# A nanobody against a VOC family protein

The target is a VOC family protein from a Clostridiales bacterium, and the sequence used may be a single domain of it.

Target sequence: MIEVYLSFNGNAAEAAAFYQQVFDAPEPYIMRFSDMPREEQEQTPPGAEDLVMYANVKTYAGDIMMSDMMPGTSVTPNEGVWITFSHEDLGRLRKHFDALAKDGEVIMPLEQTFFSKLYGQVKDKFGFYWMIMSPE

Starting nanobody: EVQLVESGGGQVETGGSLRLSCQASGSIRGIIYVAWFRQRPGKEREFVATIFFFIPLQTYGSSVKGRFTISRDNAKSTVYLQMNSLKPEDTAVYYCYAKLEYSDSWGQGTQVTVSS

This is the structural model for those sequences.
């Protein structure tokens, strides 16, 4: 099994809520540094108290795990990696594509192609790239 | 369910070293972090060290930082606590703790006694 793990620059909690809404998932699990015992928090780098150490959005199509980068480090998503959602229900494809596109960038509109009933590409508001497609 | 079994405790002289082991079994894929806690005589249980499984981070209590090292061996499903430069104040029952999303698990504890 291959699973998705995404890194963020301080907004992983916002992203968890966003992906929950996109996929109509249950309440995400979120653990922040501030959820740790007090002694452990004293050793947390300054400014890290509200960072997400681990979160999980349990969608019907699989888990999206995520965390924030530690202070002083960063990540930049790019088009070298694409997350593909494939489903035969065209209504689901439309729903998820439109939700992912909110405050994002549509790269290729979700439309019928030569060999697919629906196919589209979107860069979401956090900079991650998605392919949304029907299997046929 | 996750089960934790500690080992490696015992008696040692001041300045000595011990290595504690915490072997995990059961549904271990869901573990987010493993921690060591200790309970000194007459005191509340206190944090010793944590190793996170999804980010490369280890943290330590102020009284053990620089003397103790937490590590893991994924092939053996085991977390270690290397305790160096031991002091009488380190005498305690040491507990292994595993945190999962909606549950946690404690080991039974192992006694460490540091003699003068």

Numbering runs sequentially along each chain, without an antibody scheme. The site centres on target strands bearing tyrosines (Y5, Y29, Y54) and methionines (M31, M53, M65), along with N56, K58 and D63. Helices contribute F33 and the polar R38, E39, E40 and Q43, while loops add E3, M36 and P37.

The structures and binding effects described here are computed, not observed. Each mutant is made from, and compared with, the best design so far, called the reference. All edits are in the binder.

## 1. I32W + L57I + E101Y

I32W + L57I + E101Y likely makes a much looser binder than the reference, the starting nanobody. There, CDR1's I32 rests on target Y29, M31 and Y54, and CDR2's L57 on target F33. In CDR3, E101 hydrogen-bonds to target Y54 and N56 and forms a salt bridge with K58. The mutant has no reliable pose, perhaps because tyrosine cannot supply that charge or tryptophan crowds its neighbours.

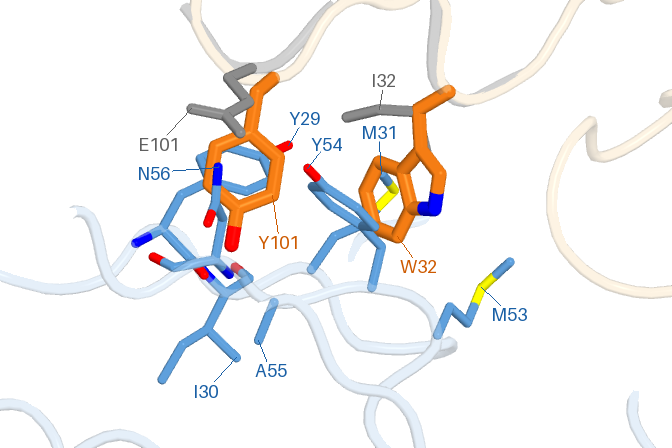
E101Y and I32W near target Y29, M31, Y54 and N56, with the mutant laid onto the earlier pose, old side chains gray, new ones orange and target residues blue. These views use one predicted model apiece and draw its polar contacts as dashes; the description keeps to bonds found in a majority of the models.

## 2. F54G + E101W

The pair F54G + E101W falls far short of the reference in prediction, and its placement is uncertain. Glycine removes the CDR2 ring that lies against target Y5 and Y54, while tryptophan removes the carboxylate facing target K58. Either loss could be responsible.

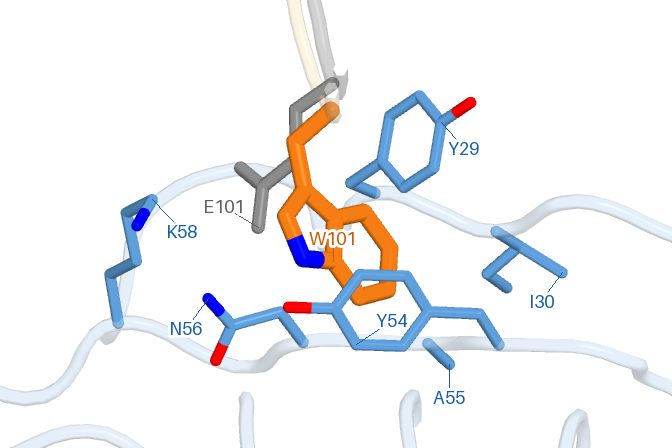
E101W near target Y29, Y54, N56 and K58, with the mutant laid onto the earlier pose.

## 3. L100F + E101G

Predicted binding with L100F + E101G worsens sharply, and no dependable pose emerges. Binder L100 only grazes target Y29, so it has little contact to lose. The likelier cause is stripping away E101's polar network, though glycine may also loosen CDR3.

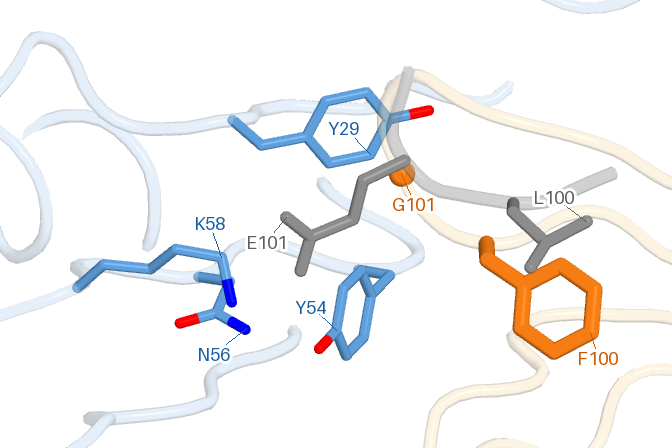
E101G and L100F near target Y29, Y54, N56 and K58.

## 4. G30R + F52R

G30R + F52R likely makes a tighter binder. In CDR2, F52 lies against target M36 and M53. Arginine gives up M36 but keeps M53 and hydrogen-bonds to its backbone, a plausible gain from a long chain with a polar tip. Binder Y33 also reaches target M53, and binder I55 target Y5. In CDR1, R30 lands near the like-charged target K58, with no evident benefit. Both edits enter the reference.

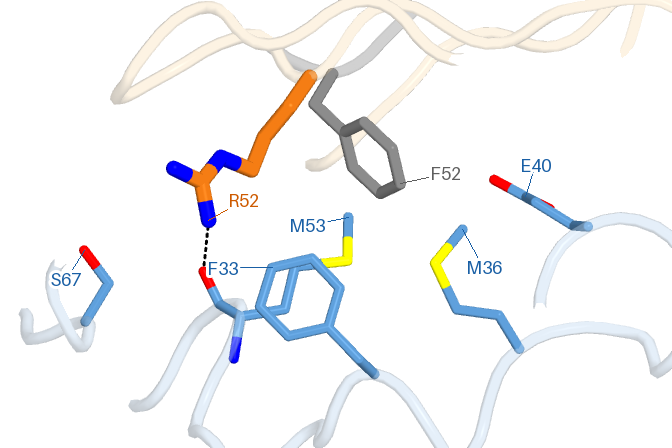
F52R near target F33, M36, E40 and M53.

## 5. I31F + F54Y

I31F + F54Y is predicted to outperform the reference. Binder position 31 makes no lasting contact either way, and binder Y54 covers target Y5, Y54 and M65 just as phenylalanine does.

The visible changes are in the framework. Binder R45 pairs with target E39, binder E46 leaves that like charge, and binder F47 loses its backbone hydrogen bond to E39 while reaching target Q43. A small repositioning may explain the gain. Both edits are kept.

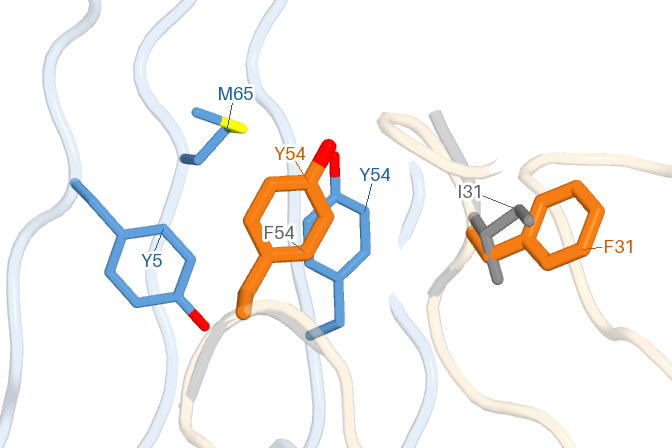
F54Y and I31F, with target Y5, Y54 and M65.

## 6. I55L + K99A

Predicted binding with I55L + K99A holds about level. Leucine meets target Y5 as isoleucine does. In CDR3, alanine barely reaches target M31, where the lysine packs, suggesting that the long chain adds little. The reference is unchanged.

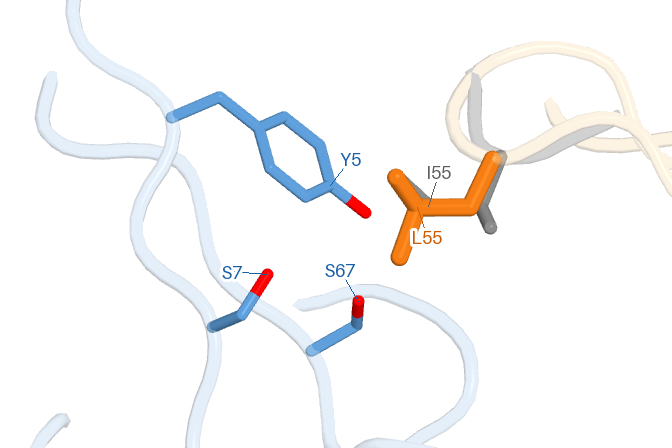
I55L near target Y5, S7 and S67.

## 7. Y33S + T50L + Y54G

Y33S + T50L + Y54G likely makes a far looser binder. Binder Y33 spans target M31, M36 and M53, whereas serine only brushes M53. Glycine likewise gives up nearly all the packing of binder Y54. In CDR2, L50 touches target E40 and M53 but cannot make threonine's hydrogen bond to E40. Binder L57 reaches target F33, apparently too little to offset these losses.

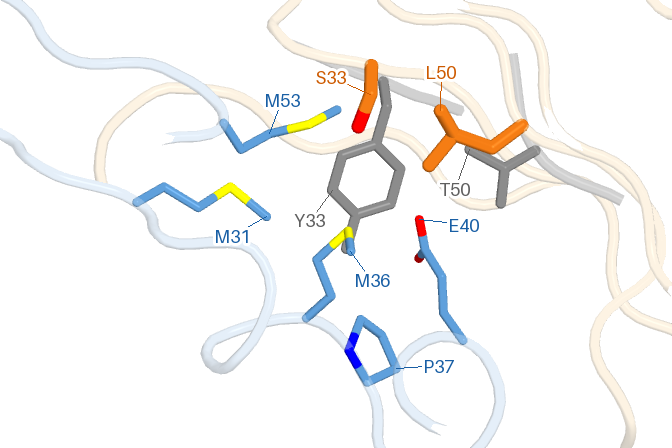
Y33S and T50L near target M31, M36, E40 and M53.

## 8. I32V + R52Y + Y102E

In prediction, I32V + R52Y + Y102E underperforms the reference. The shorter V32 loses target Y29, as does E102 in CDR3, which scarcely reaches target K58. Binder Y52 adds packing on target F33 and M36 and a hydrogen bond to E40, but forfeits the bond to the M53 backbone. The salt bridge from binder R45 to target E39 also disappears. The new contacts seem not to repay the old ones.

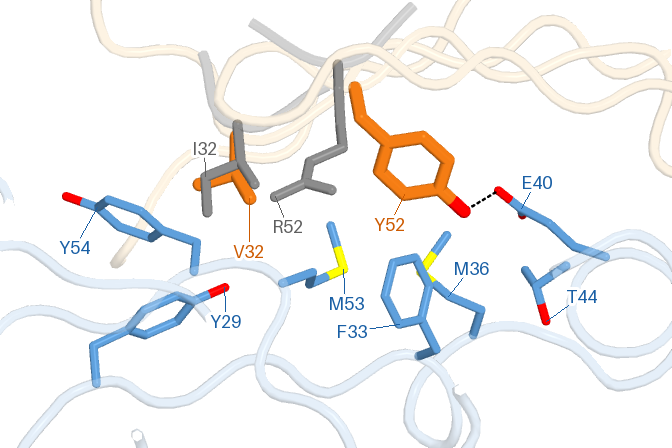
R52Y and I32V near target Y29, F33, M36, E40, M53 and Y54.

## 9. T50D + Y54D + E101R

Computed binding with T50D + Y54D + E101R worsens greatly, leaving no trustworthy pose. Judged from the reference, D50 would face the acidic target E40, and R101 the basic target K58. D54 would put a charge against a largely nonpolar patch. All three are plausible mismatches.

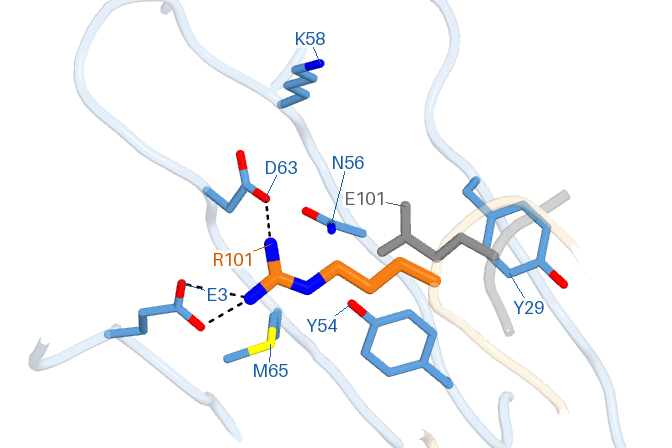
E101R near target Y29, Y54, N56, K58 and D63.

## 10. T50N + K99A

T50N + K99A likely tightens binding. Asparagine keeps threonine's hydrogen bond and packing with target E40, A99 here packs against target M31, and framework F37 gains contact with target E40. Since K99A also appears in the neutral mutant 6, the amide may be the useful change, but neither edit is tested alone. Both are carried forward.

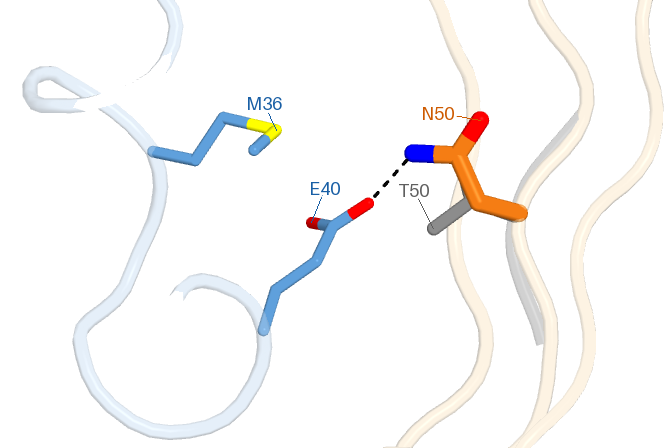
T50N near target M36 and E40.

## 11. N50K + E101S

N50K + E101S is expected to trail the reference. Binder K50 forms a salt bridge with target E40 and lies against M36, a chemically sensible match. S101, however, retains only target Y29, losing the bonds to Y54, N56 and K58. That loss probably outweighs anything the lysine offers.

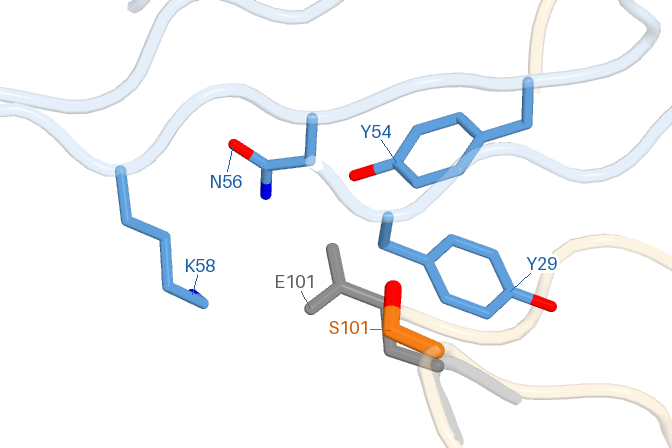
E101S near target Y29, Y54, N56 and K58.

## 12. I32V + Y33K + R52V

Predicted binding with I32V + Y33K + R52V worsens. Binder V32 keeps target M31 and Y54 but loses Y29 and M53. Binder K33 gains a salt bridge with target E40 while losing M31, and V52 touches target M53 without bonding to its backbone. Again, a new charge pair with E40 does not appear to cover losses on the strands.

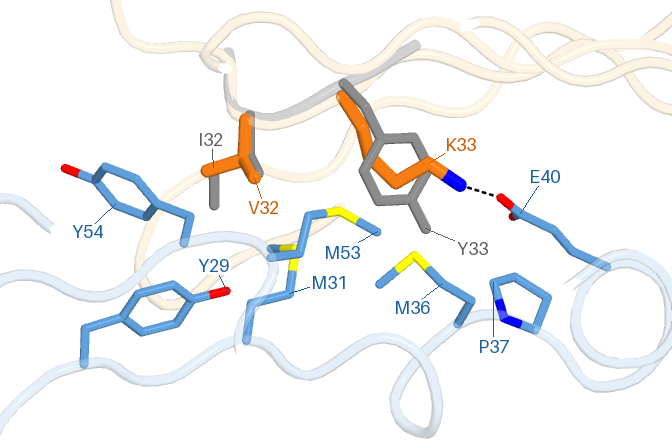
Y33K and I32V near target Y29, M31, E40, M53 and Y54.

## 13. Y33L + Y54F + Y102F

Y33L + Y54F + Y102F likely makes a looser binder than the reference. Binder L33 keeps target M31 and M53 but misses M36. Both phenylalanines preserve their tyrosines' packing, F54 on target Y5, Y54 and M65, and F102 on target Y29. The lost methionine contact or a missing hydroxyl could be the cause.

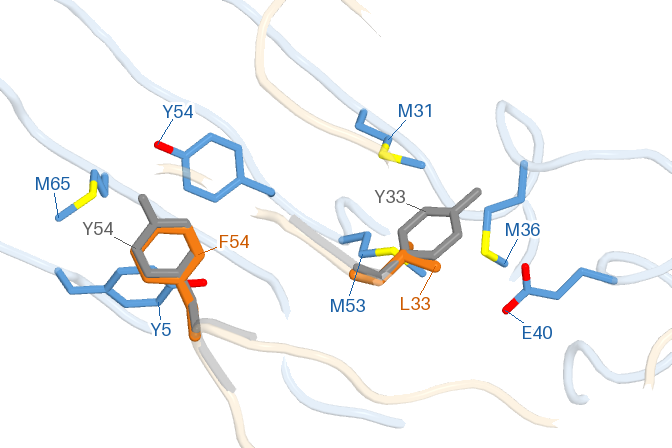
Y33L and Y54F near target Y5, M31, M36, M53, Y54 and M65.

## 14. Y33I + Y102F

Y33I + Y102F roughly matches the reference in prediction and is not adopted. Binder I33 keeps target M36 and M53 but drops M31, and F102 stays on target Y29. Binder Y97 picks up target M36, while binder N50 stops packing on target E40. Y102F seems tolerated, which points to Y33L or Y54F for the previous decline.

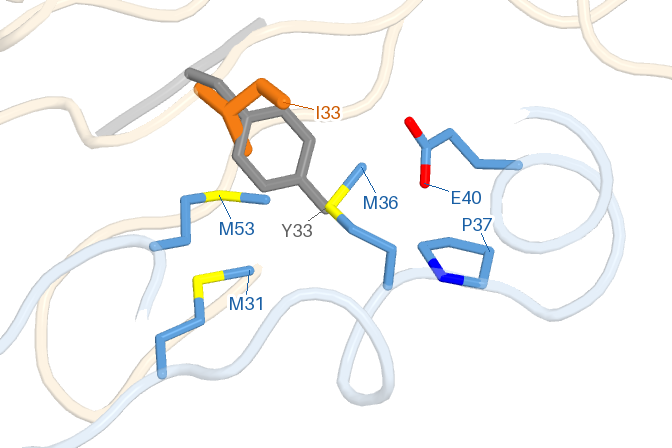
Y33I near target M31, M36 and M53.

## 15. I28F + V34M + L100V

Predicted binding with I28F + V34M + L100V improves. CDR1 positions 28 and 34 have no steady target contact before or after. V100 loses the backbone hydrogen bond that L100 makes to target Y29 in the reference, and binder N50 loses its packing on target E40.

The benefit may be indirect, through loop shape: binder R30 now forms a salt bridge with target D63 and packs on M65, despite lying near K58. All three edits join the reference.

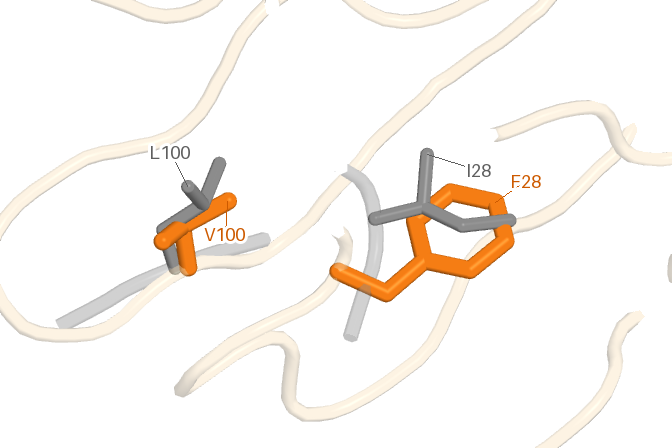
L100V and I28F, with no target residue close enough to be drawn.

## 16. N50T + Y54F

N50T + Y54F, which restores two starting residues, likely loosens binding. Binder T50 still hydrogen-bonds to target E40 and adds packing there, while F54 keeps the tyrosine's partners. The contacts do not explain the decline, though it agrees with mutants 5, 10 and 13.

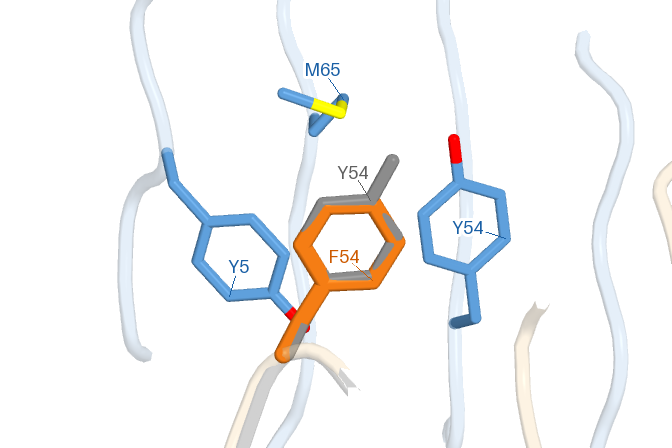
Y54F near target Y5, Y54 and M65.

## 17. R29K + R30L

R29K + R30L is predicted to underperform the reference. In CDR1, K29 keeps arginine's salt bridge with target E3 and adds one with D63. L30, however, makes no lasting contact, giving up R30's bridges to target E3 and D63 and its packing on M65. Those interactions appear worth more than relief from the nearby target K58.

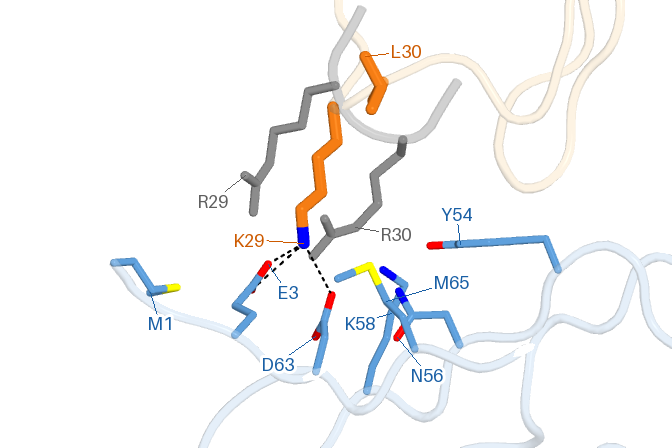
R30L and R29K near target E3, K58, D63 and M65.

## What the predictions favor

The best design is mutant 15, carrying I28F + G30R + I31F + V34M + T50N + F52R + F54Y + K99A + L100V. It is predicted to bind far better than the start, with a confidently modelled interface.

Final sequence: EVQLVESGGGQVETGGSLRLSCQASGSFRRFIYMAWFRQRPGKEREFVANIRFYIPLQTYGSSVKGRFTISRDNAKSTVYLQMNSLKPEDTAVYYCYAAVEYSDSWGQGTQVTVSS

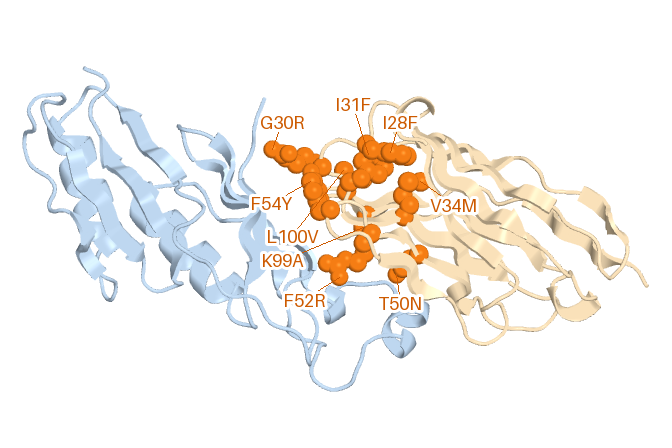
The final complex, with the target pale blue, the binder pale orange and side chains that differ from the start as orange spheres.

The predictions favor nonpolar coverage of the target's tyrosines and methionines, bordered by well-placed polar groups. Binder position 32 suits isoleucine, and 33 a substantial side chain reaching target M36 and M53, either tyrosine or isoleucine. Position 54 favors tyrosine and 102 an aromatic ring, while alanine suffices at 99.

Binder E101 appears central, engaging target Y54, N56 and K58. Every mutant replacing it fares worse, although each carries other edits too. Arginine is favored at binder 52 for the target M53 backbone, asparagine at 50 for target E40, and basic residues at 29 and 30 for target E3 and D63. The framework adds salt bridges from binder E44 and R45 to target R38 and E39, and binder F37, Y97 and W106 cover target P37. Binder F28, F31 and M34 accompany predicted gains without steady target contact.

The computed trends argue against replacing binder E101, cutting positions 32, 33 or 54 down to smaller side chains that lose their packing, placing an acid opposite target E40, or trading established strand contacts for a new salt bridge.